A binder for the ligand-binding domain of this arthropod nuclear receptor, an NR LBD domain-containing protein, faced a mostly helical surface on which nonpolar side chains lay among charged ones. The chemical problem was to cover the first kind closely without stranding the second away from water or a suitable partner. None of the structures or binding outcomes here was measured; all came from a model.

The target sequence: MKLLQHSWSDKLVLDHLHHRIHNGLPDETQLNNGQVFNLLSLGLLGVPQLADYFNELQNKLQDLKFDMGDYVCMKFLILLNPDVRGIVNRKTVSDGHDNVQAAMLDYTLTCYPSVTEKFRRLVIILPEIHAMAARGEEHLYTKHVAGSAPTQTLLMEMLHAKRKV

The starting design, a 69-residue minibinder with two helices: MKKKFLDLFLLKEAFKELADQLKEVGEEIKENAKKDDDEDEKRRKKRAAKRFEKADELVKKVFEAELAQ

Co-folded model of the target and the binder:
């Protein structure tokens, strides 16, 4: 629970980037998979500076030929953070993270040898995703406190639990 | 504010969806290796697929520990 609570918004930003790249356009309501995407999209779209930054990250990923294998690996790199407070087995989380890194490195070298330094250039995007997610969380939380946030309770409960820690 | 207890079902569903994704990438790499004529390319892709299988095993250990809390 603590790993997902900590990194949920980062994961949602990456999920949205992947969706945009493979579908070409954001679709605020055509996704049947959850109201959570709608809330994050509203939070990001309500901050114009984040929209430009989001498009910049999308372009960087497209230039690197971001694919499903990269997406899966980066999701687990985001989730397997051994520095999260209160995790039970920090060693197992760290081992999992290191093995996903090794798998991603081998994948990018093997399947995309023509994309120079693809692994490193993808990994340095992770802090940019985090910065965007953190700003989106603050914006969404600010709108919630003011009573103008959408009514998606799951995302708001995760945001409240994260801040409590 | 709703308690995070209702979110446990969605959390379990999120972990379930994430489970096997690394394994699935590994299987795709293996399938692509069958299409290669170059034995060195096949060998490299089979090695990469094995790394995804190992990573999947470790991730499942992490998820089991997280869900047990």
């Amino acid at each position: 629970m603590k790993l997902l609570q900590h990194s949920w918004s980062d994961k949602l930003v990456l999920d949205h980037l992947h969706h945009r790249i493979h579908n070409g356009l954001p679709d605020e309501t055509q996704l049947n998979n959850g109201q959570v995407f709608n809330l994050l999209s509203l939070g990001l779209l309500g901050v114009p500076q984040l929209a430009d930054y989001f498009n910049e990250l999308q372009n960087k990923l497209q230039d690197l030929k971001f694919d499903m294998g990269d997406y899966v690996c980066m999701k687990f790199l985001i989730l397997l953070n051994p520095d999260v407070r209160g995790i039970v087995n920090r060693k197992t989380v760290s081992d999992g993270h290191d093995n996903v890194q090794a798998a991603m490195l081998d994948y990018t070298l093997t399947c995309y040898p023509s994309v120079t330094e693809k692994f490193r250039r993808l990994v340095i995007i992770l802090p940019e995703i985090h910065a965007m997610a953190a700003r989106g969380e603050e914006h969404l939380y600010t709108k919630h406190v003011a009573g103008s946030a959408p009514t998606q309770t799951l995302l708001m409960e995760m945001l409240h639990a994260k801040r409590k820690v | 504010m709703k308690k995070k207890f209702l979110d446990l079902f969605l959390l379990k569903e999120a972990f379930k969806e994430l489970a096997d994704q690394l394994k699935e990438v590994g299987e795709e790499i293996k399938e692509n290796a069958k299409k290669d004529d170059d034995e060195d390319e096949k060998r490299r892709k089979k090695r990469a697929a094995k790394r995804f299988e190992k990573a999947d095993e470790l991730v499942k250990k992490v998820f089991e520990a997280e869900l047990a809390q």

Each step applied one or more mutations to the binder and compared the result with the reference, the best design up to then. Mutations were carried forward only when the variant became the new reference.

The first step was V25F+K45S+A55T. V25 had rested on the target's G69 and V72, K45 on its T110, and A55 on its N99 and V100. The combination was predicted to weaken binding greatly. No reliable pose emerged, so there were no new contacts to read. Larger side chains at 25 and 55 may have crowded the interface, but their effects could not be separated from the shortening at 45.

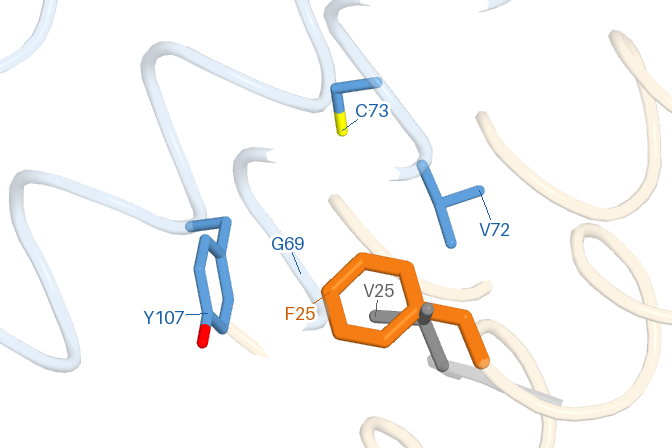
V25F near the target's G69, V72, C73 and Y107, with the old side chain gray, the new one orange and target residues blue. These views use one predicted model apiece and draw its polar contacts as dashes; only those that persist from model to model count as bonds in the text.

L22Y replaced a leucine on the first helix that lay against the target's V72 and F76. Predicted binding weakened sharply. The tyrosine kept those partners and reached target V100, but the binder's A55 lost V100 and its F63 lost F76. A hydroxyl is costly to bury without a hydrogen-bond partner, which may explain the result in such nonpolar surroundings.

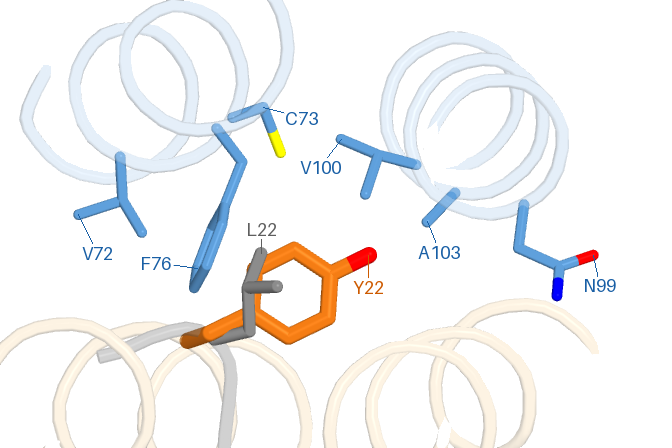
L22Y among the target's V72, C73, F76 and V100.

In L18N+K54Q+V59A, the outgoing L18 had covered the target's K75, F76 and L79, while K54 had touched its N99 and V59 its F76. This step was predicted to weaken binding. N18 hydrogen-bonded to K75 and stayed on F76 but no longer reached L79. Q54 had no lasting partner, and A59 still met F76. Thinner nonpolar coverage around F76 was a plausible cause, though no single mutation could be blamed.

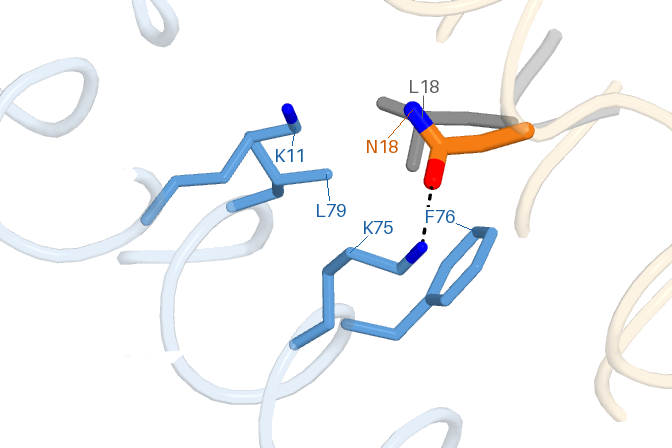
L18N beside the target's K11, K75, F76 and L79.

Next came L18E+L22F+N32E. L18 had lain on the target's K75, F76 and L79 and L22 on its V72 and F76, whereas N32 had made no steady contact. Together the mutations were predicted to strengthen binding, and the variant became the reference. E18 formed salt bridges with target K11 and K75, despite the like charge of D15 nearby. F22 spread over target V72, C73, F76 and V100, offering an aromatic ring without tyrosine's hydroxyl. E32 stayed free of the target. Charge pairing and fuller packing could both have helped, and this step did not separate them.

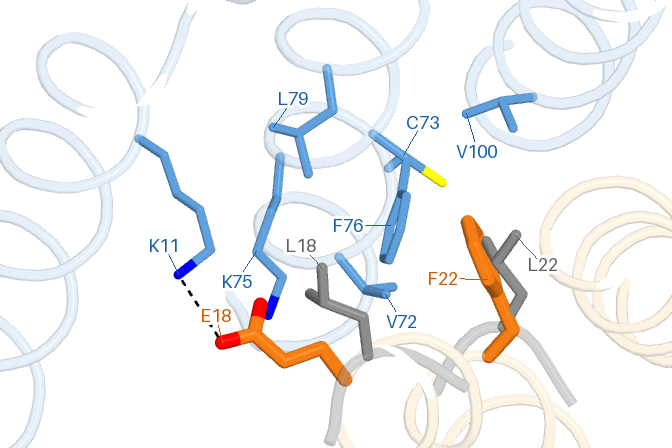
L18E and L22F with the target's K11, V72, C73, K75, F76 and V100.

L8I+E18K+A65Y reversed the charge that had paired with the target's K11 and K75. It also changed L8, which had touched target M1, and A65, which had grazed V88. Predicted binding was about unchanged. The pose shifted: I8 and K18 had no steady partners, Y65 lay on target N89 and T92, and the binder's F5 found T153 and L154. The new contacts may have offset the lost ones, so the salt bridges were apparently dispensable in this arrangement.

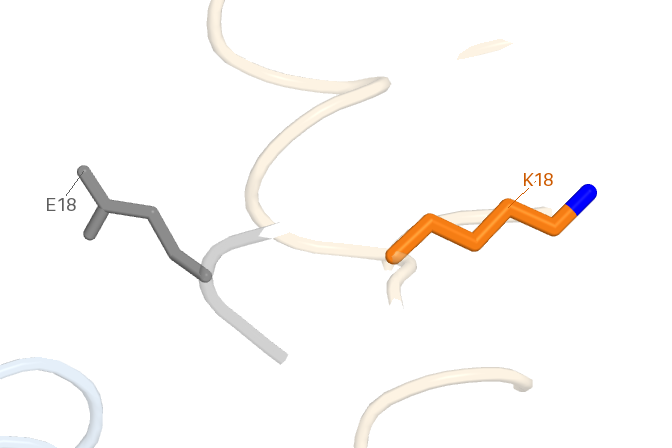
E18K, with the old binder laid onto the new pose and no target residue close enough to draw.

A48T enlarged an alanine on the second helix that had only brushed the target's D106. The model predicted no real change in binding. Threonine hydrogen-bonded to target D106 and T110 and leaned on Y107. Bonds to exposed polar groups replace bonds to water, which may be why they brought no net gain.

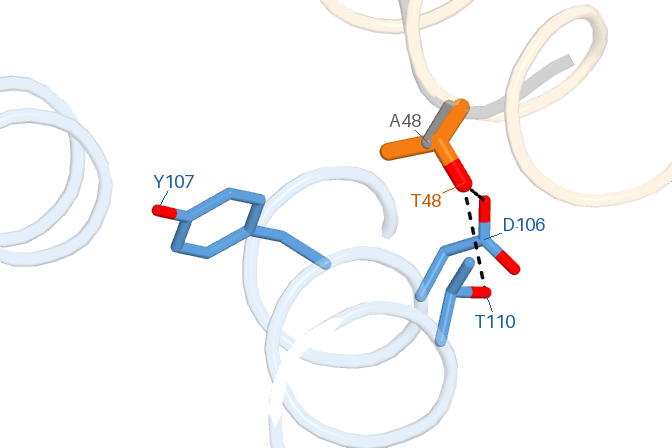
A48T facing the target's D106, Y107 and T110.

Q69N shortened the binder's terminal residue, which had no steady partner in the reference. It left predicted binding much as it was. The asparagine settled against the target's V88, but a contact made by a loose chain end was probably worth little.

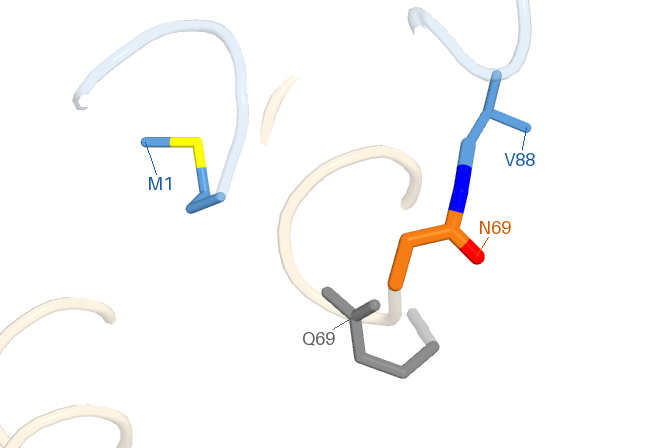
Q69N near the target's M1 and V88.

D7M altered an aspartate early in the first helix that had sat on the target's L154, close to the like charge of E157. The mutation was predicted to strengthen binding, and it joined the reference. Methionine packed against target L154 and M158. Nearby, the binder's L8 gained target L4 and Q5, and its L11 gained W8. The likely benefit was twofold: a repulsion was removed, and a nonpolar patch received a nonpolar partner.

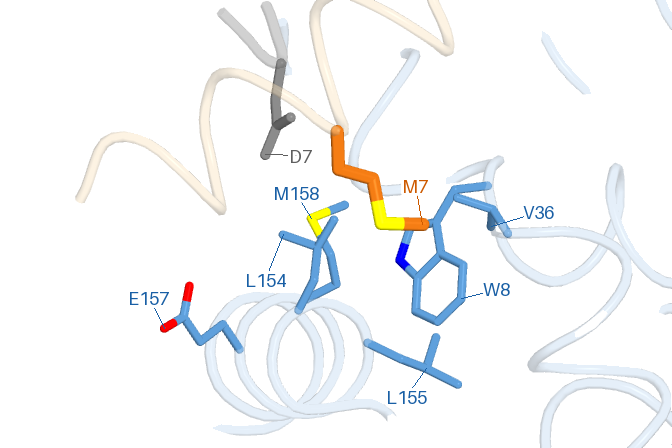
D7M among the target's W8, L154, E157 and M158.

M7V then exchanged that methionine, with its contacts to the target's L154 and M158, for a shorter, branched residue. Binding was predicted to stay about the same, and methionine was retained. Valine reached both partners. This suggested that the position needed an uncharged, nonpolar side chain more than a particular shape.

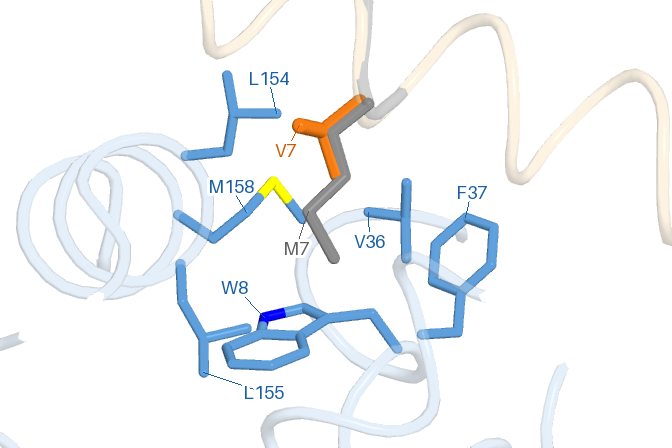
M7V beside the target's W8, L154 and M158.

Q69N was tried again on the updated reference, where the glutamine still had no lasting contact. Once more the predicted effect on binding was negligible. This time the asparagine only grazed the target's M1, as might be expected of a terminus with no fixed place.

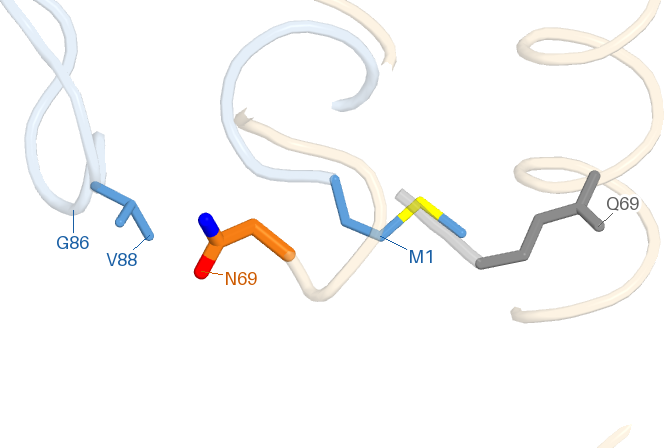
Q69N with the target's M1, G86 and V88, the old binder laid onto the new pose.

F15L+F63I+Q69N combined that terminal mutation with the replacement of two rings. F15 had spanned the target's L4, K11, K75, F76 and L79, and F63 had rested on its F76. The set was predicted neither to strengthen nor to weaken binding appreciably. L15 kept only L79, I63 scarcely met F76, and N69 brushed V88. Meanwhile the binder's E18 reached F76, its K61 reached T92, and its E66 made a backbone hydrogen bond with target M1. These gains may have compensated, although the contacts did not fully explain the tolerance.

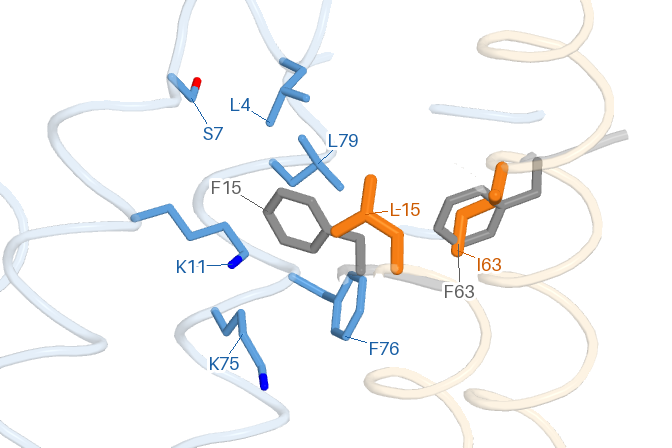
F15L and F63I with the target's L4, K11, K75, F76 and L79.

In K4F+A19G+V59S, K4 had touched the target's A161, and both A19 and V59 had lain on its F76. Weaker binding was predicted. F4 barely reached target W8, G19 made only glancing contact with F76, and S59 stayed against that ring. Glycine tends to destabilize helices and serine is a poor partner for a nonpolar face, so either might have contributed. As with V59A, the change at 59 was not tested alone.

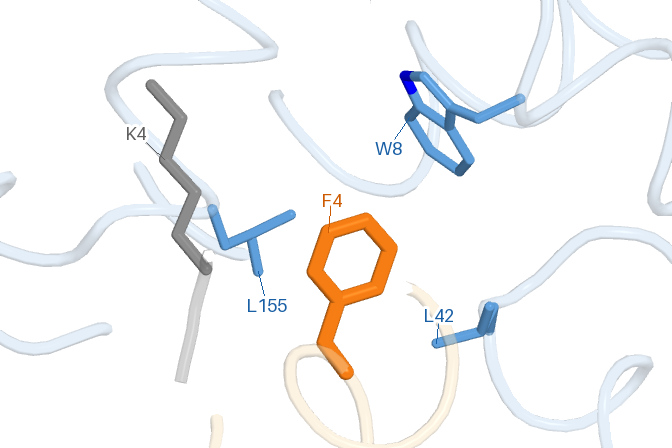
K4F near the target's W8, L42 and L155, with the old binder laid onto the new pose.

F22L restored the original leucine in place of the ring that covered the target's V72, C73, F76 and V100. On its own, it was predicted to weaken binding. Leucine held V72 and F76 but lost C73 and V100, and the binder's L8 and L11 also gave up contacts. This isolated a contribution from F22, probably because it filled the hollow more completely. Together with L22Y, it pointed to a site that favored a large side chain free of polar groups.

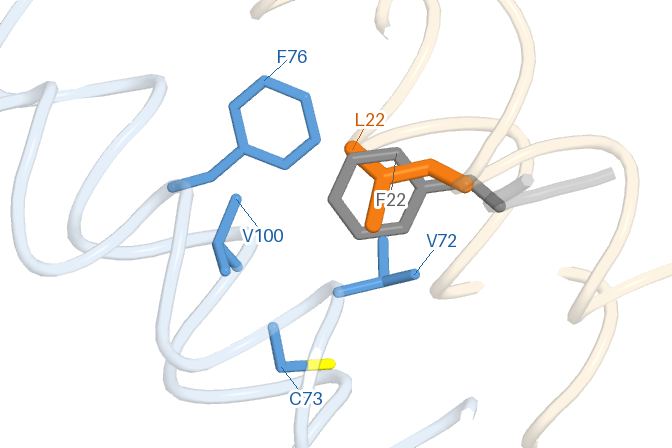
F22L against the target's V72, C73, F76 and V100.

V25L+I29Y+R51M changed both helices. V25 had sat on the target's M68 and G69, I29 on its Y107, and R51 on its A103 and D106, with a salt bridge to the latter. The predicted weakening of binding was large. In a shifted pose, L25 met M68 and V72, Y29 hydrogen-bonded to Y107, and M51 lay on D106 and Y107 with no charge to offer. Added bulk, the lost salt bridge or both may have displaced the binder.

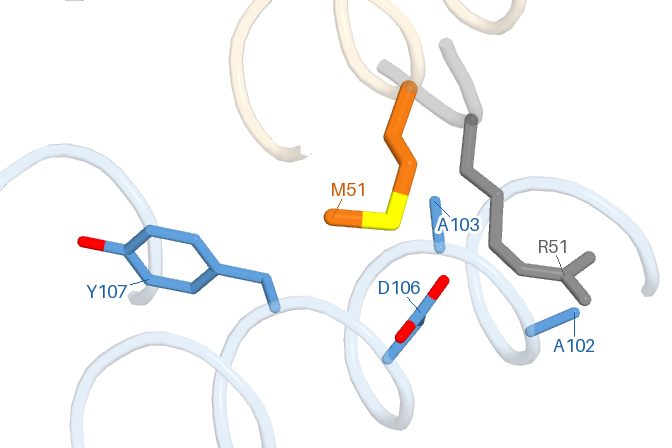
R51M beside the target's A102, A103, D106 and Y107.

L11M+I29A+A55Q followed. The binder's L11 had packed on the target's L4, W8 and K11, I29 on its Y107, and A55 on its V100. These mutations were predicted to weaken binding severely. M11 lay on target W8 and M158, and A29 lost touch with the target. Q55 met N99 and A103 and hydrogen-bonded to the backbone of V100, while the binder's F52 lost A103. A gap at 29 and crowding at 55 were both plausible, and neither was isolated.

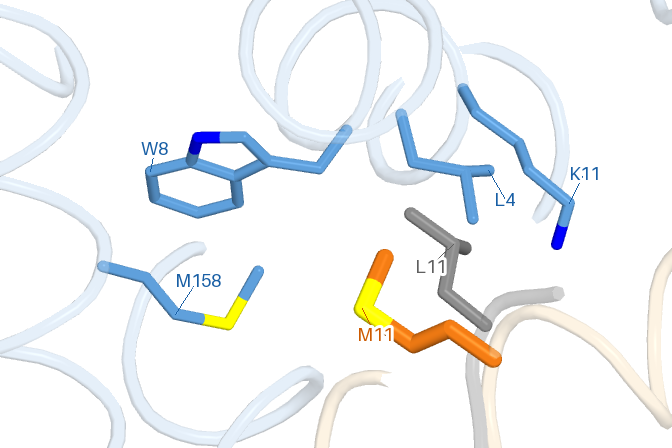
L11M among the target's L4, W8, K11 and M158.

K12E reversed the charge of a lysine that had leaned on the target's L4. Predicted binding hardly moved. The glutamate kept L4 and added packing and a hydrogen bond to the backbone of target M1, while the binder's L11 lost W8 and K11. Either charge seemed acceptable, perhaps because both side chains could pack through their carbon stems.

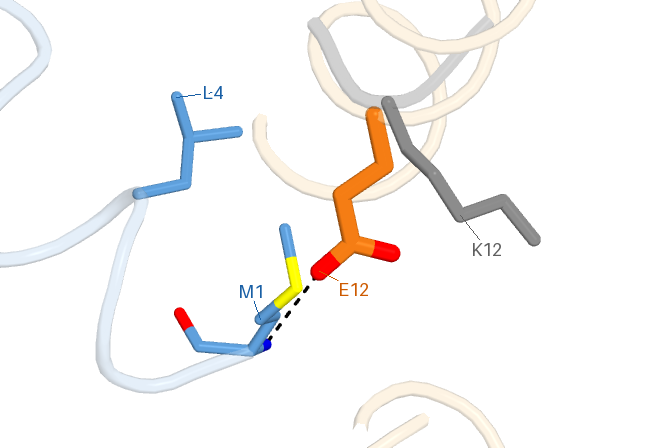
K12E next to the target's M1 and L4.

In L8M+I29R+R44K, L8 had been seated among the target's M1, L4, Q5 and M158, I29 had rested on its Y107, and R44 had just reached its T110. The variant was predicted to weaken binding greatly, and the model could not place it with confidence. A long, charged side chain at 29 was the least conservative change and therefore a suspect, but no contacts were available to check that inference.

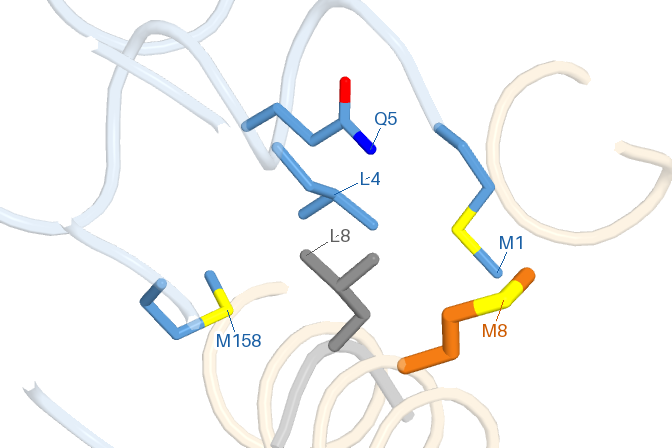
L8M with the target's M1, L4, Q5 and M158, the variant laid onto the earlier design's pose.

K12M+F22L+L67R replaced K12 and L67, both of which had touched the target's L4, along with the ring on its V72, C73, F76 and V100. The prediction was for weaker binding. M12 kept L4, R67 found no steady partner, and L22 again fell short of C73 and V100. Since F22L alone had given a similar result, it could have accounted for this one.

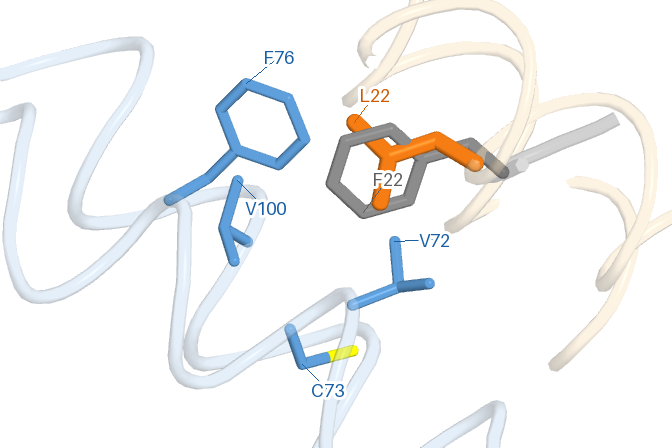
F22L with the target's V72, C73, F76 and V100.

A48H put a ring where alanine had lightly touched the target's D106 and T110. This single mutation was predicted to weaken binding drastically, and no dependable pose remained. Because threonine had been tolerated here, the likeliest explanation was that histidine was too bulky for the gap between the helices of binder and target.

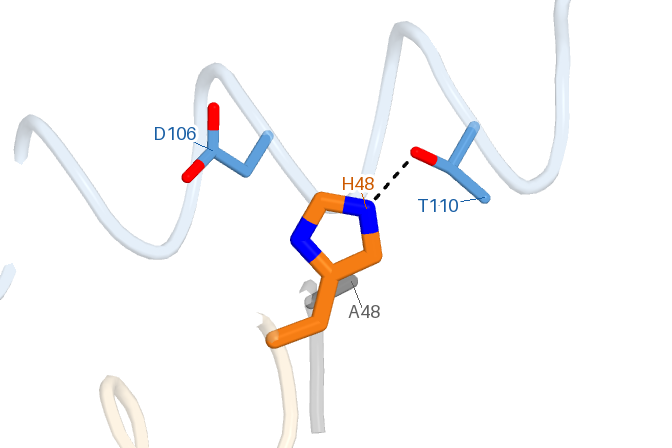
A48H near the target's D106 and T110.

The best design overall carried D7M+L18E+L22F+N32E. It was predicted to bind more strongly than the starting design, and its interface was modelled with confidence.

Its sequence: MKKKFLMLFLLKEAFKEEADQFKEVGEEIKEEAKKDDDEDEKRRKKRAAKRFEKADELVKKVFEAELAQ

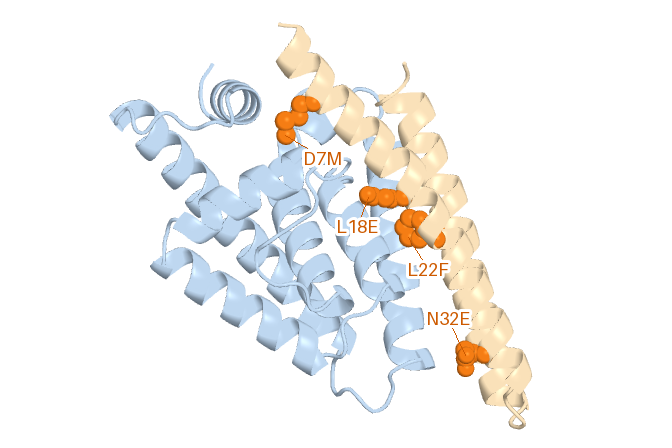
The whole final complex, with the target pale blue, the binder pale orange and the side chains that differ from the start as orange spheres.

The predictions favored a binder with close nonpolar packing at two places. Position 22 did best as phenylalanine, covering the target's V72, C73, F76 and V100; leucine was poorer and tyrosine much poorer. Position 7 favored a nonpolar residue, methionine or valine, on the target's L154 and M158, rather than an acid near E157. The binder's L8, L11, F15, F52, V59 and V62 supplied further packing, although F15 could be reduced to leucine in one combination.

Charges were paired in the final model, the binder's E18 with target K11 and K75, and its R47 and R51 with D106, but none of these salt bridges was tested alone. Positions 12 and 69 tolerated the single changes tried, and added hydrogen bonds did not by themselves improve predicted binding. Position 48 favored a small side chain, alanine or threonine. Every variant that altered V25, I29 or A55 fared far worse, always in company with other mutations, so the cautious choice was to keep those compact nonpolar residues. Above all, the predictions argued against a polar group in the hollow beside target F76, a negative charge near its E157, and a bulky ring facing its D106 and T110.